The target was a chagasin domain-containing protein of the I42 proteinase inhibitor family, from Actinomycetes, and the sequence may represent just one domain. The site lay mostly across strands and loops, mixing hydrophobic side chains with charged and polar ones.

Target sequence: MKTATRLTASLALGMALAATTAAVPGDATAAPHPHQIRAARSVTLTNADDGRTVTVARGDTVTVKLTGIRDQGVRWAWSEPAATAPGVLRRSRGGTSPDGGASAVFRAVGRGTSDVTAYRRCVAAPGHVCPRIVIRWRAAVVVK

The starting binder, a nanobody of 112 residues: EVQLVESGGGLVQAGGSLRLSCVASGIAVSLLYLAWYRQPPGNERDWVATISGDRTDYADSVKGRFTVSRDNAKNTLYLQMNSLEPEDTATYYCWDLRRFIWGQGTLVTVSS

In silico complex, binder last:
């Protein structure tokens, strides 16, 4: 007997007690696994995915890998990819490389939408001239 | 696929003017980050000018003499070159800064 209102049964008596009343189990735990639980997925975005929107589920990962270029005394280098909404996408790893590449791994941690952004700049060795332009890479990640 | 084709090069006297064209295909020119580069004979490619959206920028050696512009209806980037000097002699290239796609180039020769 489970609640104060059910205690009326227990006071009934030690006799029986006992009984028996073992009665009845709660059924609440019989919930089956009625809908599949998805394995976490990983999505990889590259230079070509600029302007793309992707949809993922909470617990999924999004990997961004951006290649840079060295050419004739200049290097076209990416900043480390960043999420605009950290409550939606959380960066777990990230960095840049000497060849101008950059990467990051994000985990989908909350429902909503976050952009991932990175910026590419030209860096010149002495005696070379760079364009003074910044190229933005951006993808939108929708987390359900 | 994005493709870039330059034209309008030729022989011109010092002090003269020339307009180069870069026709884009595969995407609207208004969506491109484009630059002009030039390669003087026997030398590396040098940056000349950039256009992105409404922003333009120029190398110091050509500022005031060269103007970059865009015609969206013709899907074409232009380089207007004025007050040309023999040092402007080069093969001129149009370049997609995002995709690293080059055109084939157009030769400009400035005689003294």
């Amino acid at each position: 007997m489970k609640t104060a209102t059910r205690l009326t049964a227990s006071l009934a008596l030690g006799m029986a007690l006992a009984a028996t009343t073992a009665a009845v189990p709660g059924d609440a735990t019989a919930a089956p696994h009625p809908h599949q639980i998805r394995a976490a997925r990983s999505v990889t975005l590259t230079n070509a995915d600029d302007g793309r929107t992707v949809t993922v589920a909470r617990g999924d990962t999004v990997t961004v890998k951006l290649t840079g270029i060295r050419d004739q005394g200049v290097r076209w280098a990416w900043s480390e990819p960043a999420a605009t909404a950290p409550g939606v996408l959380r960066r777990s790893r990230g960095g840049t490389s000497p060849d101008g590449g950059a990467s990051a791994v994000f985990r989908a941690v909350g429902r909503g939408t976050s952009d991932v952004t990175a910026y590419r700049r030209c860096v010149a060795a002495p005696g070379h001239v760079c364009p003074r332009i910044v190229i933005r890479w951006r993808a939108a990640v929708v987390v359900k | 696929e994005v493709q870039l084709v330059e034209s309008g090069g030729g022989l011109v006297q010092a002090g003269g003017s020339l307009r180069l064209s870069c026709v884009a295909s595969g995407i609207a020119v208004s969506l491109l980050y484009l630059a002009w580069y030039r390669q003087p004979p026997g030398n590396e490619r040098d940056w000349v000018a950039t256009i992105s959206g409404d922003r333009t920028d120029y190398a110091d050696s050509v500022k005031g003499r060269f103007t970059v512009s865009r015609d969206n209806a013709k899907n074409t980037l232009y380089l207007q070159m004025n007050s040309l000097e023999p040092e402007d002699t080069a093969t001129y290239y149009c370049w997609d800064l995002r995709r690293f796609i080059w055109g084939q180039g157009t030769l400009v020769t400035v005689s003294s």

Residues are numbered sequentially along each chain, not by an antibody scheme. All structures and verdicts on binding here were computed, not measured. Each step was made on the best design so far, the incumbent, and compared with it.

The first step, aspartate 57 to tryptophan in the binder's CDR2, ranked lower than the starting design. The aspartate had lain against the target's Arg132 and formed a salt bridge with it, whereas the variant could not be placed reliably. Trading a complementary charge for a bulky neutral ring was a plausible cause.

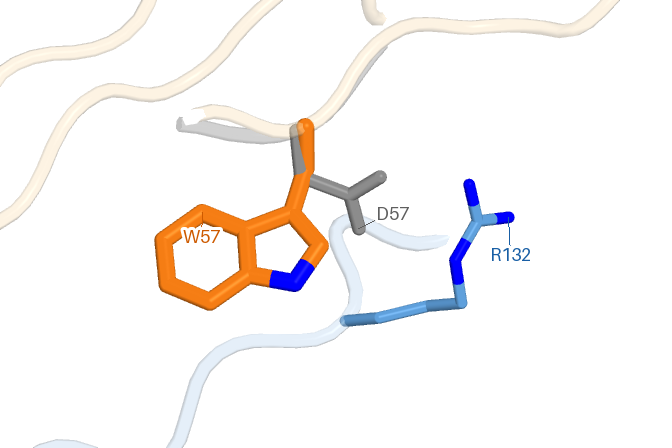
Aspartate 57 to tryptophan, laid onto the incumbent's pose near Arg132, with the old side chain gray, the new one orange and the target blue. In every panel, a dashed line is a polar contact in that particular model; the text goes by what most predictions agree on, which may be fewer bonds.

Phenylalanine 100 to leucine, in CDR3, also underperformed in silico. The ring had rested against the target's Ile69, Trp76 and Arg120. Leucine left the binding mode uncertain, perhaps because a shorter, branched side chain could not span that surface.

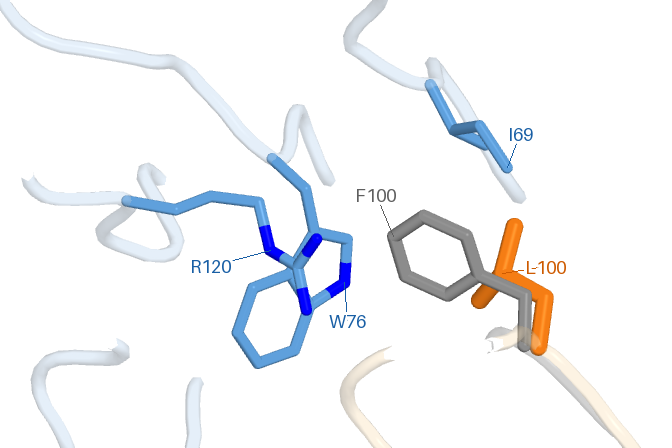
Phenylalanine 100 to leucine, overlaid on the incumbent's pose with the target's Ile69, Trp76 and Arg120.

Serine 52 to glutamate, in CDR2, ranked higher and became the incumbent. Both side chains touched the target's Ile133, so the local contacts did little to explain the gain. Elsewhere, the binder's framework Arg45 acquired a salt bridge to the target's Asp71.

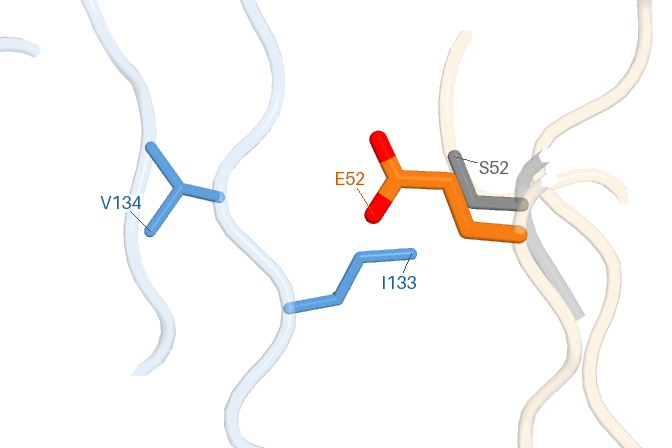
Serine 52 to glutamate beside the target's Ile133 and Val134.

With leucine 97 to tyrosine, in CDR3, the design ranked far lower. Leucine had packed against the target's Trp76 and Ile133 while its backbone hydrogen-bonded to Arg120. No dependable pose emerged for the variant, suggesting that the larger ring did not fit the loop as it then stood.

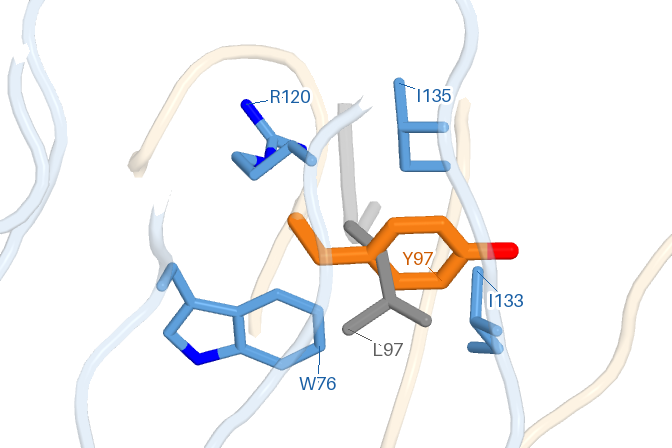
Leucine 97 to tyrosine among the target's Trp76, Arg120, Ile133 and Ile135.

Threonine 50 to serine, in CDR2, underperformed in silico. Threonine had sat against the target's Ile133, but serine only grazed that residue and Pro131. The binder's Arg45 also lost its salt bridge to Asp71 and its packing against Gln72. Threonine's methyl group probably supplied a useful hydrophobic contact.

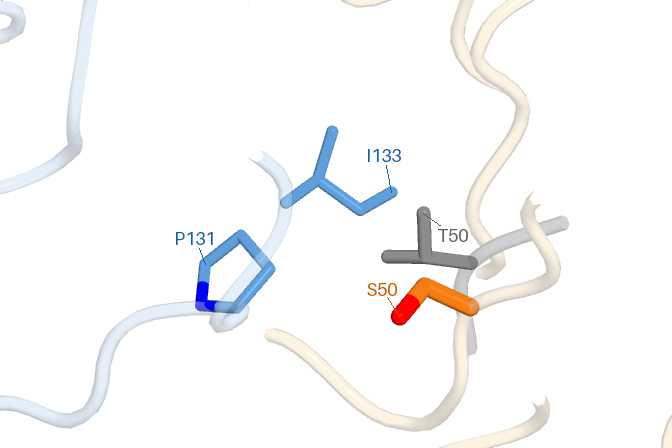
Threonine 50 to serine near the target's Pro131 and Ile133.

The next step combined tyrosine 33 to leucine, in CDR1, with phenylalanine 100 to leucine, and ranked far lower. The tyrosine had covered the target's Ile133 and Ile135, and the phenylalanine Ile69, Trp76 and Arg120. Without these rings the complex could not be modelled with confidence. Leucine 100 had already done poorly alone, so the share due to leucine 33 was unclear.

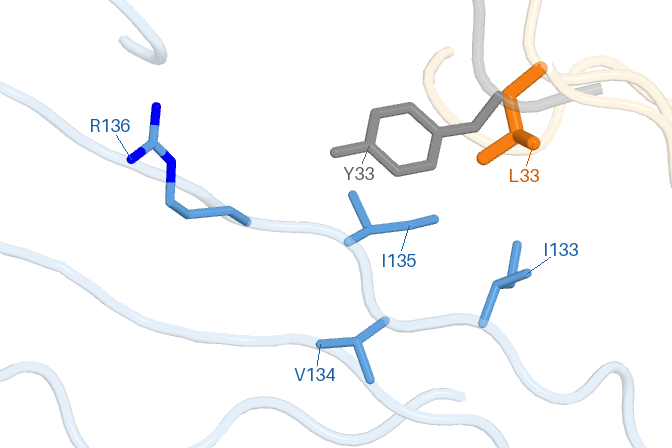
Tyrosine 33 to leucine alongside the target's Ile133, Val134, Ile135 and Arg136.

Leucine 97 to tyrosine together with phenylalanine 100 to methionine outperformed the incumbent in silico, and both were kept. Tyrosine preserved leucine's contacts and extended to the target's Ile135. Methionine held on to Ile69 and Arg120, exchanging Trp76 for Gly68. In the binder's framework, Tyr37 now packed against Val74 and hydrogen-bonded to Trp76, and Gln39 hydrogen-bonded to Gln72. Meanwhile the binder's Tyr33 left both isoleucines and its Arg45 lost the salt bridge.

Tyrosine 97 had ranked far lower beside phenylalanine 100, so its effect depended on its neighbor. Flexible methionine may have made room for the ring, although it was never tried alone.

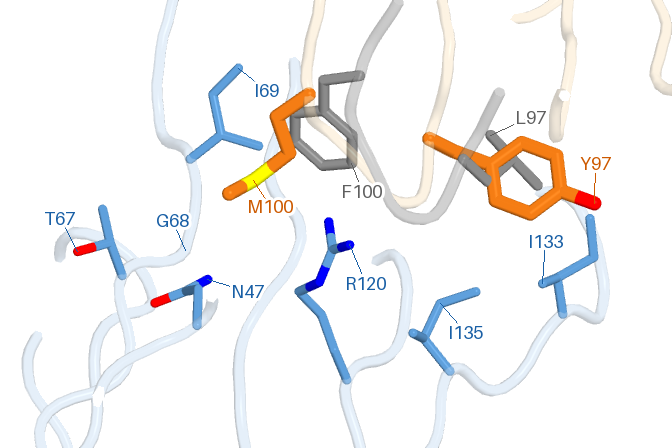
Leucine 97 to tyrosine and phenylalanine 100 to methionine, with target residues including Gly68, Ile69, Arg120, Ile133 and Ile135.

Arginine 55 to lysine, in CDR2, left the ranking about the same and was not adopted. Neither side chain made a lasting contact with the target, and the positive charge was conserved.

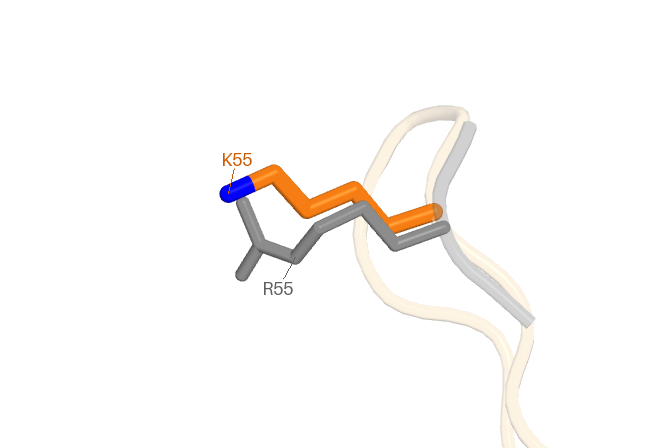
Arginine 55 to lysine, with no target residue near enough to be drawn.

Tyrosine 97 to glycine underperformed by a wide margin in silico. The backbone hydrogen bond to the target's Arg120 survived, but the packing against Trp76, Ile133 and Ile135 vanished, as did the hydrogen bonds from the binder's Tyr37 and Gln39. Fresh contacts from its Tyr33, Met100 and Trp102 did not compensate. The position appeared to need a side chain that filled this hydrophobic patch.

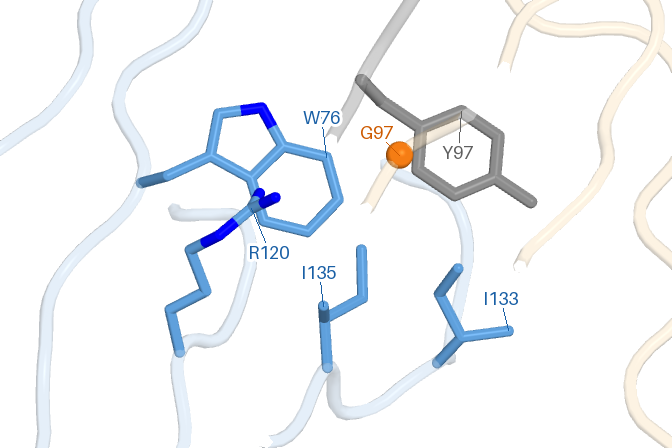
Tyrosine 97 to glycine facing the target's Trp76, Arg120, Ile133 and Ile135.

Aspartate 57 to glutamate ranked higher and was carried forward. By this point the aspartate only brushed the target's Arg132. Glutamate lay against both Pro131 and Arg132 and hydrogen-bonded to the latter's backbone, so the extra methylene probably gave the acid the reach it lacked. The binder's Arg98 also gained a hydrogen bond to the backbone of Arg136, while its Tyr97 slipped off Trp76.

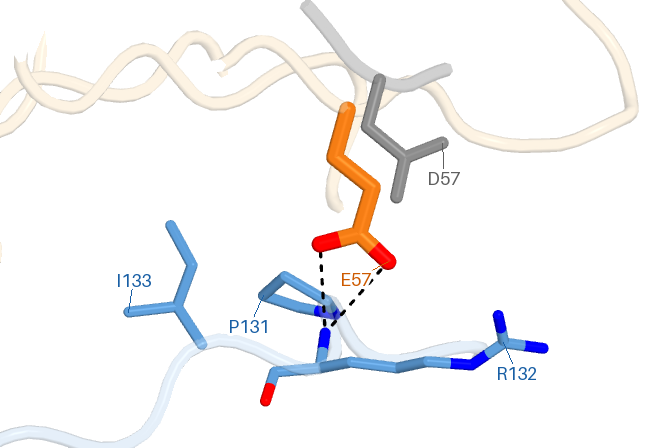
Aspartate 57 to glutamate next to the target's Pro131, Arg132 and Ile133.

Pairing tyrosine 33 to proline with arginine 55 to lysine outperformed the incumbent in silico, and this design took its place. Tyrosine 33 had ceased to touch the target consistently, whereas proline packed against Ile135; position 55 remained out of contact. The binder's Glu44, Glu52 and Tyr97 picked up packing against His128, Ile133 and Trp76 respectively, though its Arg45, Trp95 and Arg98 each gave up some contact. Since lysine alone had made no difference earlier, proline was the likelier source of the gain.

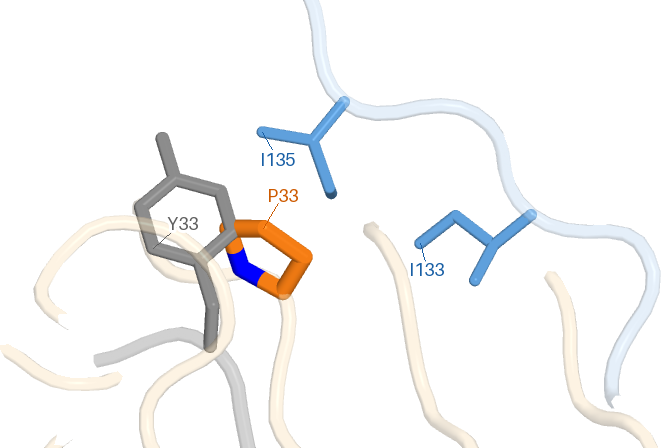
Tyrosine 33 to proline by the target's Ile133 and Ile135.

Proline 33 to valine ranked about level, and proline stayed. Valine made only glancing contact with the target's Ile133 and Ile135, where proline had rested on Ile135. Proline's ring therefore seemed dispensable, at least when another compact nonpolar residue stood in.

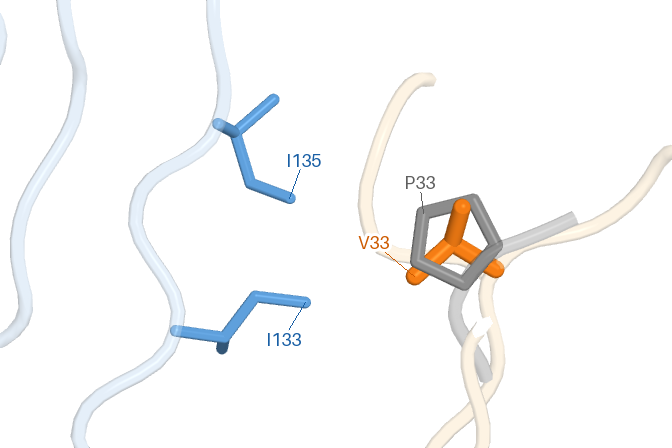
Proline 33 to valine near the target's Ile133 and Ile135.

Threonine 50 to histidine with methionine 100 to glutamine ranked far lower. Histidine still touched the target's Ile133, and glutamine kept Ile69 and Arg120, adding a hydrogen bond to the arginine but leaving Gly68. The binder's Tyr37 lost its hold on Val74 and Trp76, and its Gln39 no longer bonded to Gln72. Bulk at 50 or polarity at 100 could have disturbed the fit, but the two could not be separated.

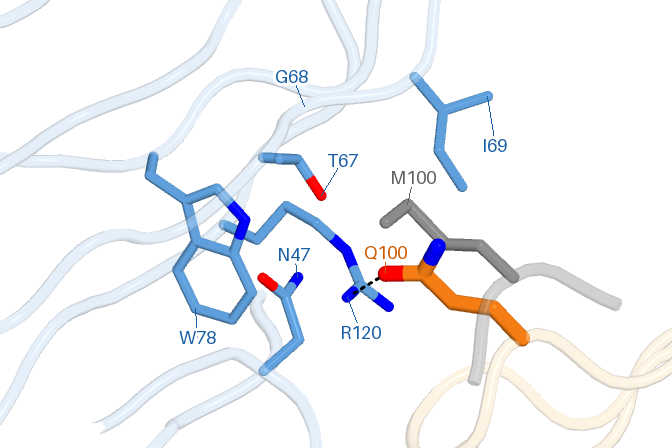
Methionine 100 to glutamine, with target residues including Gly68, Ile69, Trp78 and Arg120.

Threonine 50 to tyrosine underperformed heavily in silico. Threonine's contact with the target's Ile133 gave way to a complex with no reliable pose. Taken with the serine result, this suggested a snug space that serine underfilled and a ring overfilled.

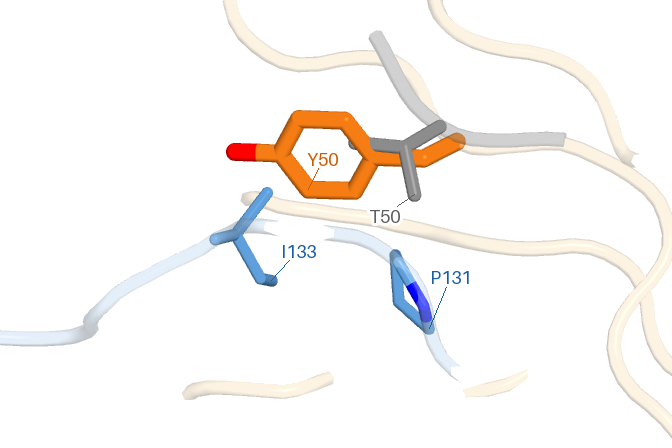
Threonine 50 to tyrosine beside the target's Pro131 and Ile133.

Proline 33 to serine plus tyrosine 97 to lysine ranked far lower as well. Proline had met the target's Ile135, and tyrosine Trp76, Ile133 and Ile135, but the variant found no convincing placement. Both replacements brought polar groups to a hydrophobic patch, and lysine added a positive charge near Arg120, so either might have been responsible.

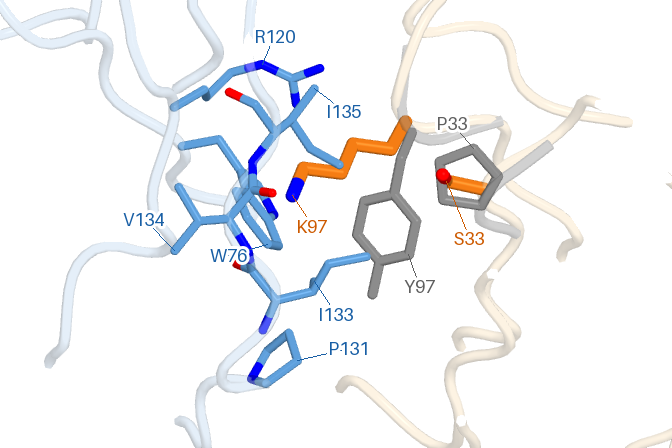
Proline 33 to serine and tyrosine 97 to lysine, laid onto the incumbent's pose with target residues including Trp76, Arg120, Ile133 and Ile135.

Tyrosine 97 to isoleucine left the ranking essentially unchanged, and the incumbent stood. Isoleucine reproduced the packing against the target's Trp76, Ile133 and Ile135 and the backbone bond to Arg120, while the binder's Arg98 gained contacts with Arg120, Ile135 and Arg136. Hydrophobic bulk, more than aromaticity, seemed to be what counted.

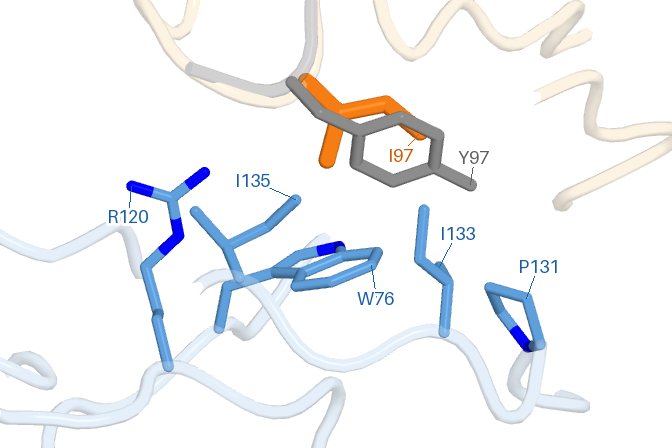
Tyrosine 97 to isoleucine among the target's Trp76, Arg120, Pro131, Ile133 and Ile135.

The best design overall was thus the one from the eleventh step, carrying Pro33, Glu52, Lys55, Glu57, Tyr97 and Met100. It ranked far higher than the start, and its interface was predicted with confidence.

Final sequence: EVQLVESGGGLVQAGGSLRLSCVASGIAVSLLPLAWYRQPPGNERDWVATIEGDKTEYADSVKGRFTVSRDNAKNTLYLQMNSLEPEDTATYYCWDYRRMIWGQGTLVTVSS

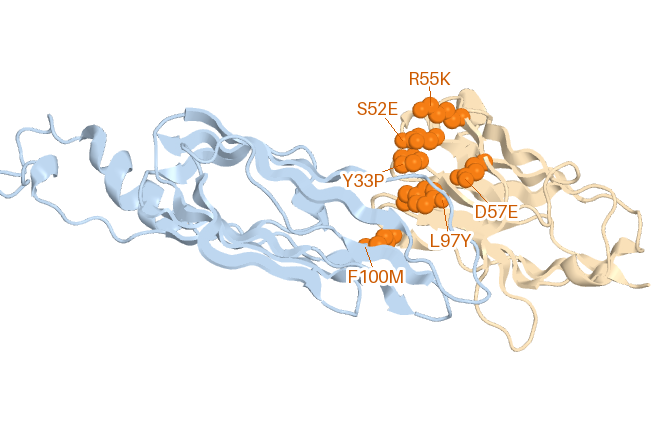
The whole final complex, with the target pale blue, the binder pale orange and the side chains that differ from the start as orange spheres.

The predictions favored a binder that covered the target's Trp76, Ile133 and Ile135 with a substantial hydrophobic side chain at 97, either tyrosine or isoleucine. Alongside tyrosine 97 they preferred methionine at 100, against Gly68, Ile69 and Arg120. Around the target's isoleucines they favored compact proline or valine at 33, threonine at 50 and glutamate at 52, and at 57 a glutamate long enough to reach Pro131 and Arg132. Position 55 accepted either basic residue.

The framework carried much of the modelled interface too, although it was never varied. The binder's Tyr37, Gln39, Glu44 and Arg45 engaged the target between Gln72 and Trp76, Glu44 also reached His128, and Trp47 lay across Val129 to Pro131. The predictions argued against glycine at 97, tyrosine 97 combined with phenylalanine 100, leucine at 100, serine or tyrosine at 50, and tryptophan at 57. Polar replacements at 33, 97 and 100 and histidine at 50 also looked unfavorable, but were seen only in pairs.